Side-chain replacements in a minibinder against PemK

The target was the growth inhibitor PemK from Pseudomonadota: MYIPERGDIVRICLNPVVGNEIQGEQRPVLVISPKRFNQYGLILVCPITQGEASISRKGGFYVSLMGYGLDTLGGVVANQSGTLDWRNRAIKKVETAPIELVQEVQDIITAIVND

The starting design was a 64-residue minibinder: QNFFFGFIDTPGSYVVFKYIVKYLLADEKLSGETLKELIKIAKEAAKKPPEETEKLLKELFKKQ

Modelled complex:
Amino acid sequence: MYIPERGDIVRICLNPVVGNEIQGEQRPVLVISPKRFNQYGLILVCPITQGEASISRKGGFYVSLMGYGLDTLGGVVANQSGTLDWRNRAIKKVETAPIELVQEVQDIITAIVND
Amino acid sequence: QNFFFGFIDTPGSYVVFKYIVKYLLADEKLSGETLKELIKIAKEAAKKPPEETEKLLKELFKKQ
């Protein structure tokens, strides 16, 4: 059974779960929380946005994936992070991001929380 | 202030998010017992006033 690990880029359904049905589109997110926490069913993630609408948000909270050797395109929106239950959301691992990307995103989240 | 916590839908859940950032992600050595209690608190946070959740979390982490 796959358990998300810090640095994994995964696709996951972000919509509310209704009964036992998963609804909505699976979206890419970056996993920030470590596996030892994630194994209990909760993860901390940031969404990855692609396309023109995501580019318009530039206030220093967007971390481009360009230049990290990743197949995933777009950027991480660090000011839209959150926690969610991952077990009933059709999670699928895509790839693993370099630790320096994860650390950059975490630093932004930490700054937001301490602001 | 234009940030959005798209997965956080209650004040209590946001309190949990702050403690995860402060203690879990800051490379704190948390025991398995502490992690399980954190998860238990997190699962109930949306149903409780944020002040109650913060009190529980302060007690959980006061042993530093």

The site on PemK comprised a helix bearing R36, F37 and Y40, another bearing Q106, I109, T110 and V113, and the strands and loops around L44 and S81. The binder met it with two helices and their adjoining loops. All structures and outcomes described here were predicted by computation, and none was tested experimentally. Each variant was compared with the working design, the best obtained up to that point.

The first variant combined F17->W and K36->M. Binder F17 had rested against target L44, S81, G82, I109 and V113, and binder K36 against target Y40. Predicted binding deteriorated, and the pair was discarded. W17 hydrogen-bonded to S81 but left L44 and G82, and the binder shifted, while M36 stayed on Y40. The bulkier indole may have fitted poorly, although it was not tested alone.

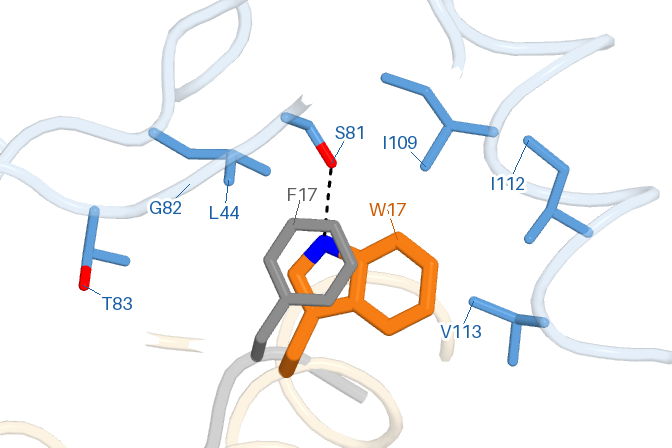
F17->W beside target L44, S81, I109 and V113, with the old side chain gray, the new one orange and target residues blue. Dashes in these pictures mark polar contacts in a single prediction; the description keeps to bonds found in a majority of the models.

D9->K reversed the charge of a binder loop residue that had no stable target contact. Its computed effect was neutral, and D9 stayed. The lysine also found no lasting partner, which probably explained the indifference.

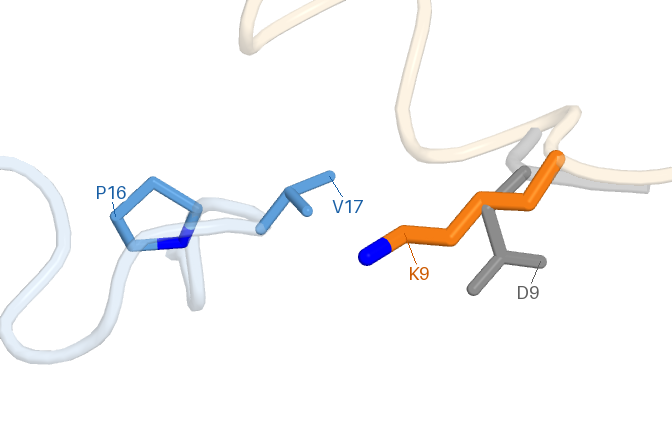
D9->K near target P16 and V17.

F17->L removed the aromatic ring lying on target L44 and I109, while L30->V altered a loop residue with a backbone hydrogen bond to target R36. The modelled binder became no more or less sticky, and neither was adopted. V30 lost the bond, but L17 still met target L44 and V113, perhaps preserving enough nonpolar contact.

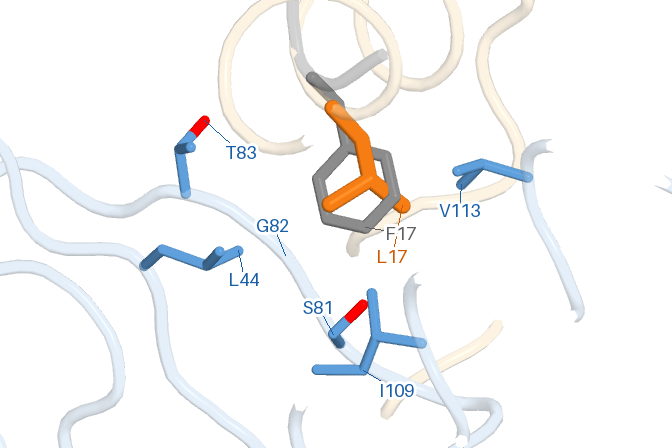
F17->L among target L44, S81, I109 and V113.

L24->M changed a first-helix residue seated on target P34 and F37. It was unfavorable for predicted binding and was set aside. Methionine kept both partners and added target S33, but binder E28 lost its backbone hydrogen bond to target R36, and binder L38 left F37. The longer chain apparently unsettled its surroundings.

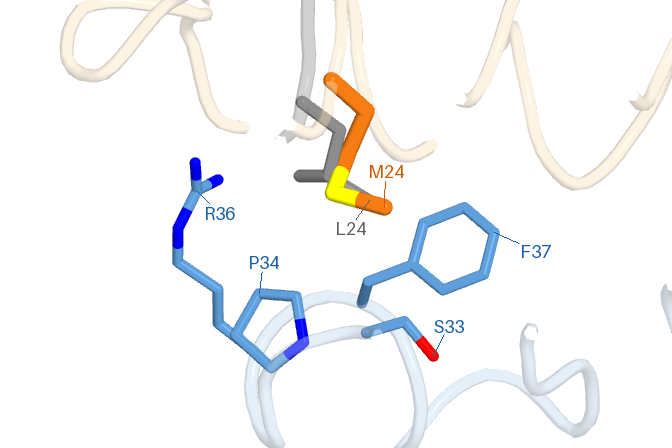
L24->M beside target S33, P34, R36 and F37.

Another variant paired I20->M, at a first-helix position touching target F37 and L44, with K43->R, at a second-helix position grazing target Y40. The pair helped predicted binding and entered the working design. M20 lay against target F37 and T83, R43 formed a salt bridge with target D85, and binder F5 settled onto target L14 and P47. Either methionine's flexible reach or the new charge pair could have been responsible.

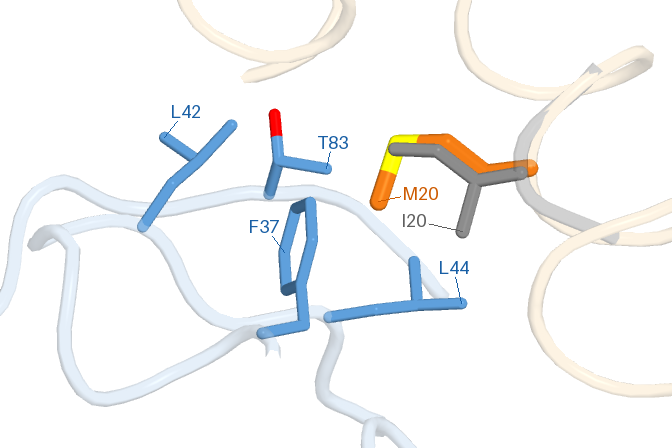
I20->M among target F37, L42, L44 and T83.

F17->E and I39->A came together. Binder F17 now touched target L44, S81, I109 and V113, while I39, in the second helix, touched target F37, Y40 and L42. Predicted binding improved, and both were carried forward. E17 retained L44 and hydrogen-bonded to S81, A39 kept only F37, and binder F7 gained target L14, V45 and P47 as F5 withdrew. A carboxylate suits a serine partner, and alanine may have eased crowding, but this variant could not separate the effects.

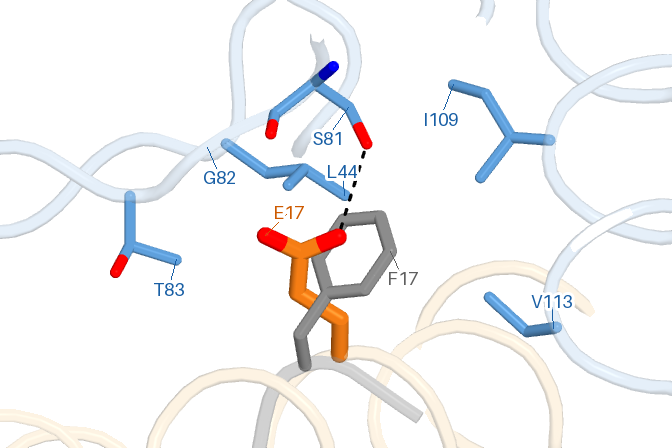
F17->E beside target L44, S81, G82 and T83.

L24->W put a large ring system where leucine had met target P34 and F37. The computed effect was strongly unfavorable, so leucine remained. Tryptophan left both residues for target I32 and S33, and the binder moved, suggesting that the original space could not accommodate it.

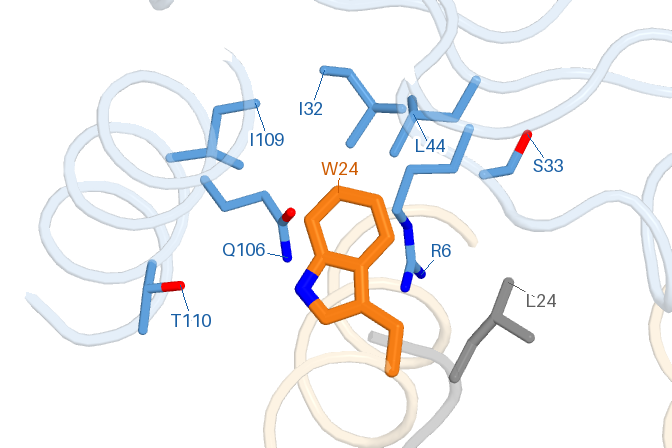
L24->W among target R6, I32, S33 and Q106.

F7->W and L25->V altered two binder loops. F7 had covered target L14, V45, P47, Q80 to G82 and L84, and L25 had touched target I32 and Q106. The modelled binder became less sticky, and the pair was dropped. W7 lost P47, Q80 and L84, while the shorter V25 lost I32. Poorer packing at either position could have accounted for the decline.

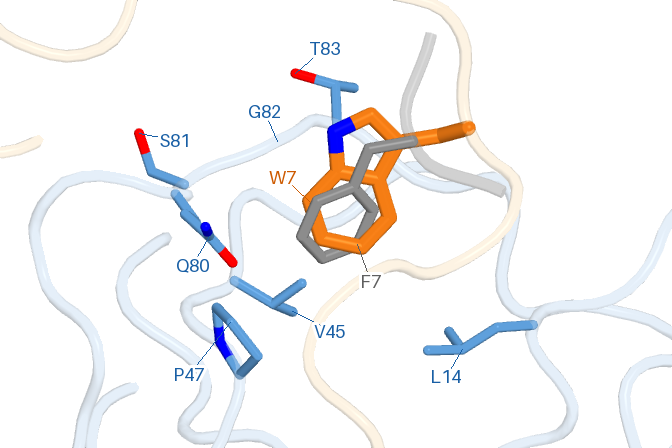
F7->W beside target L14, V45, P47 and S81.

F5->I changed a loop residue then lacking a stable partner, and L24->F changed the leucine on target P34 and F37. The combination was unfavorable for predicted binding and was not kept. I5 only brushed target Q80 to G82. F24 held the old contacts and added target S33 and a backbone hydrogen bond to target R6, but the binder shifted and its F7 left target V45, P47 and G82. Local gains may thus have cost packing elsewhere.

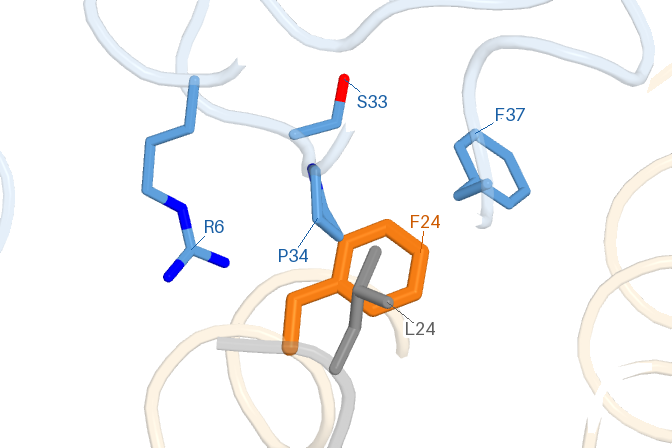
L24->F beside target R6, S33, P34 and F37.

F7->H and L24->Q introduced polar side chains where the binder had covered the target patches around V45 and F37, respectively. The pair greatly hurt predicted binding and was rejected. No reliable arrangement of the complex emerged, so contacts could not explain the result. Weakening both hydrophobic patches at once was a plausible cause.

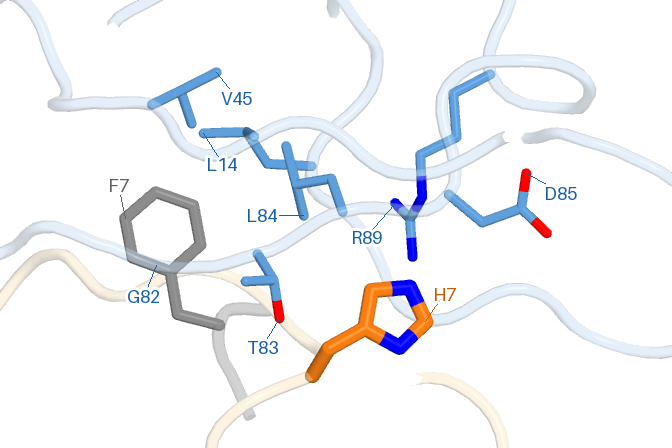
F7->H with target L14, V45, G82 and L84.

D9->K was then tried in the updated working design, where D9 still lacked a stable contact. Predicted binding improved, and the lysine was retained. K9 now hydrogen-bonded to both the backbone and side chain of target S81, against which binder E17 also packed. The intervening replacements, perhaps the acidic E17 in particular, seemed to have given lysine a place it had lacked in the starting design.

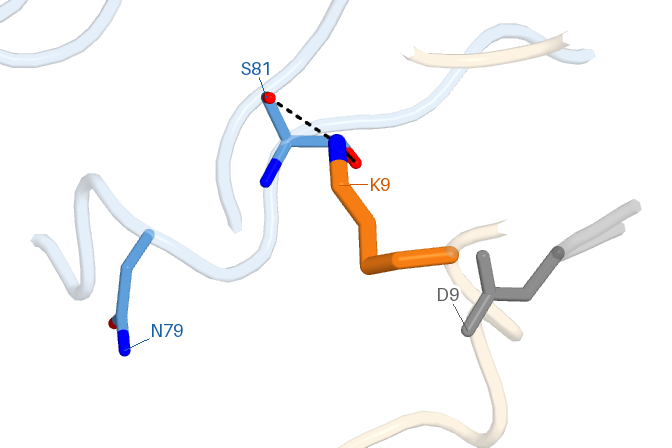
D9->K beside target N79 and S81.

F5->V shortened a loop residue that had returned to target L14 and P47. The computed effect was neutral, and F5 stayed. Valine only grazed L14, but binder F7 took up P47, possibly compensating.

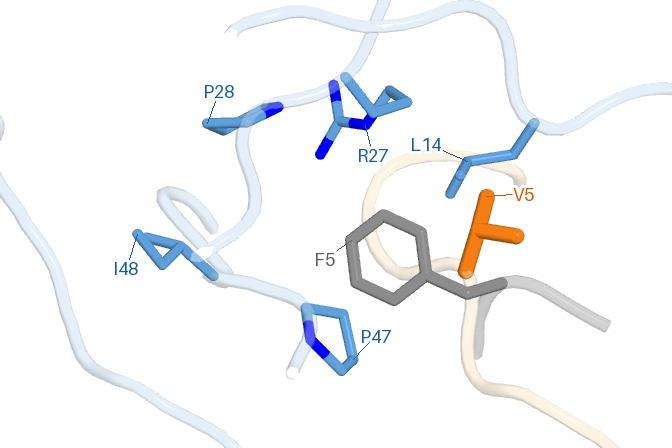
F5->V near target L14, P28 and P47.

E17->A removed the first-helix side chain that lay on target L44 and hydrogen-bonded to target S81. The modelled binder became less sticky, so glutamate was kept. Alanine merely brushed target V113, and binder K9 lost its bond to the S81 backbone. This supported the inference that E17 both engaged the target and helped position K9.

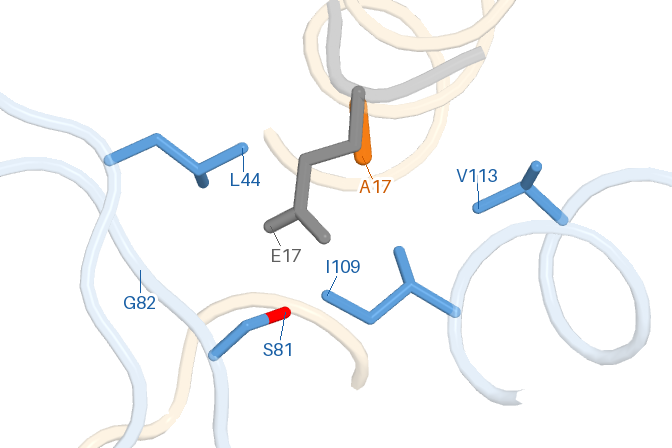
E17->A among target L44, S81 and V113.

F5->G removed the ring on target L14 and P47, while K36->E reversed a second-helix charge against target Y40. The pair was neutral for predicted binding and was not adopted. G5 made only glancing contact with target L14 and N15, and E36 remained on Y40. The ring appeared dispensable, and the Y40 contact seemed indifferent to charge.

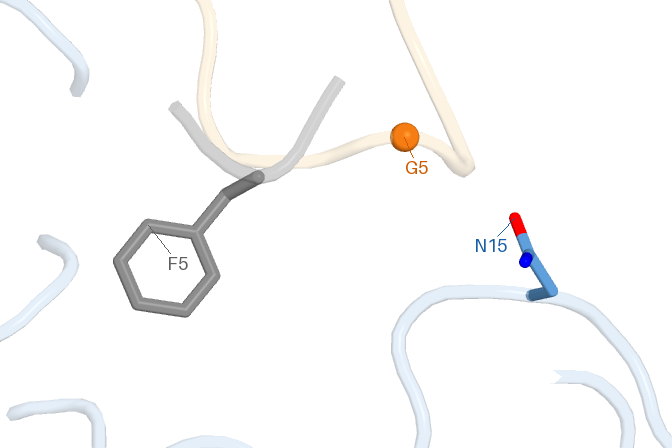
F5->G near target N15, with the old binder superimposed on the new pose.

K9->R changed the loop residue bonded to target S81, and A42->G a second-helix residue that scarcely reached target L42. Together they did not appreciably change predicted binding, and the working design stood. R9 reproduced the bonds to S81, probably serving much as lysine had, and G42 remained marginal. Binder R43 still touched target D85 but lost its salt bridge, suggesting that the bridge was not essential.

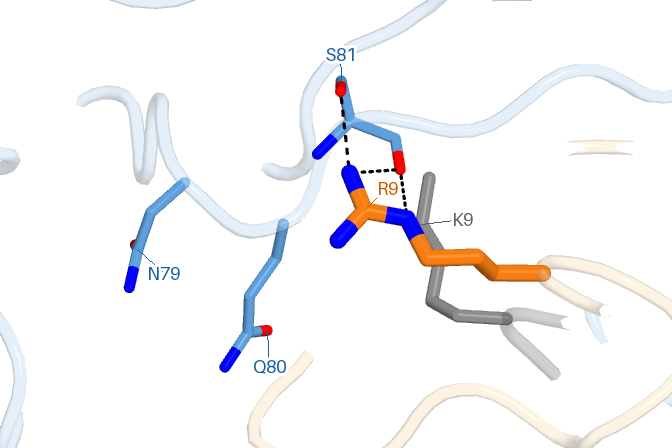
K9->R beside target N79, Q80 and S81, with the old binder superimposed on the new pose.

F7->H was made alone, replacing a ring that lay on target L14, V45, G82 and L84. Predicted binding persisted about unchanged, and F7 stayed. Histidine exchanged that packing for a hydrogen bond to the L14 backbone, which may have offset the loss. This cast suspicion on L24->Q in the earlier pair, although the working design had changed in between.

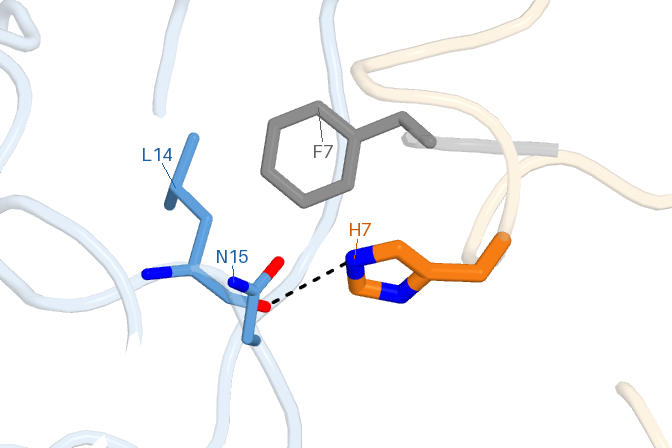
F7->H beside target L14 and N15, with the old binder superimposed on the new pose.

E28->Y changed a loop residue in faint contact with target R36. Its computed effect was neutral, and it was not taken up. Tyrosine found no stable partner, presumably because the position lay at the edge of the interface.

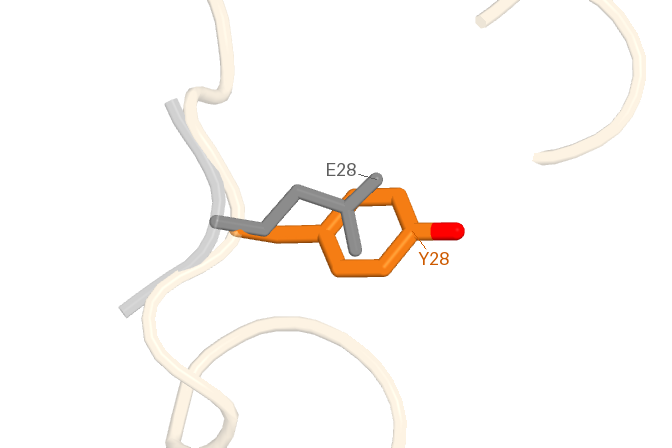
E28->Y, with no target residue close enough to be drawn.

The best design overall carried D9->K, F17->E, I20->M, I39->A and K43->R. It ranked far above the start in predicted binding, and its interface was modelled with confidence.

Its sequence was: QNFFFGFIKTPGSYVVEKYMVKYLLADEKLSGETLKELAKIAREAAKKPPEETEKLLKELFKKQ

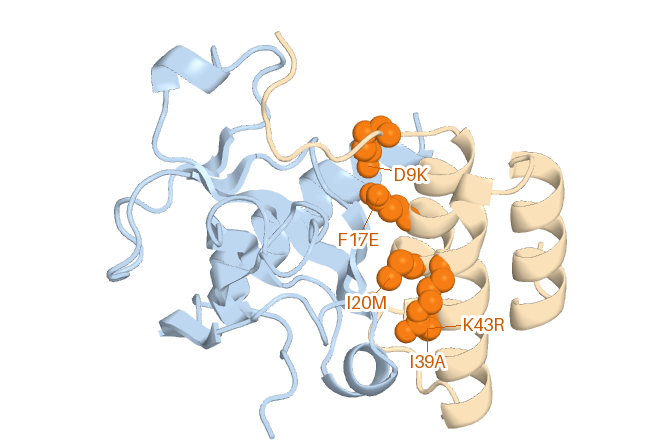
The whole final complex, with PemK pale blue, the binder pale orange and side chains differing from the start as orange spheres.

Taken together, the predictions favored a binder that surrounded target F37 with nonpolar side chains, here M20, L24, L35, L38 and A39, while its V21 and L25 reached target T110, I32 and Q106. Binder position 24 appeared the most demanding and was best served by leucine. Methionine and especially tryptophan fared worse alone, and phenylalanine and glutamine fared worse in pairs.

At target S81, the predictions favored polar partners: glutamate at binder position 17 and, in that setting, lysine or arginine at 9. Arginine at 43, facing target D85, was favored together with M20, although neither was isolated, nor was A39. Binder F5 and F7 covered the target surface around L14, V45 and P47, yet each could be exchanged while the other remained, and position 28 seemed to matter little. The changes to avoid, by these predictions, were added bulk or polarity at 24, truncation of E17 and, less certainly, tryptophan at 7 or 17 or a shorter side chain at 25.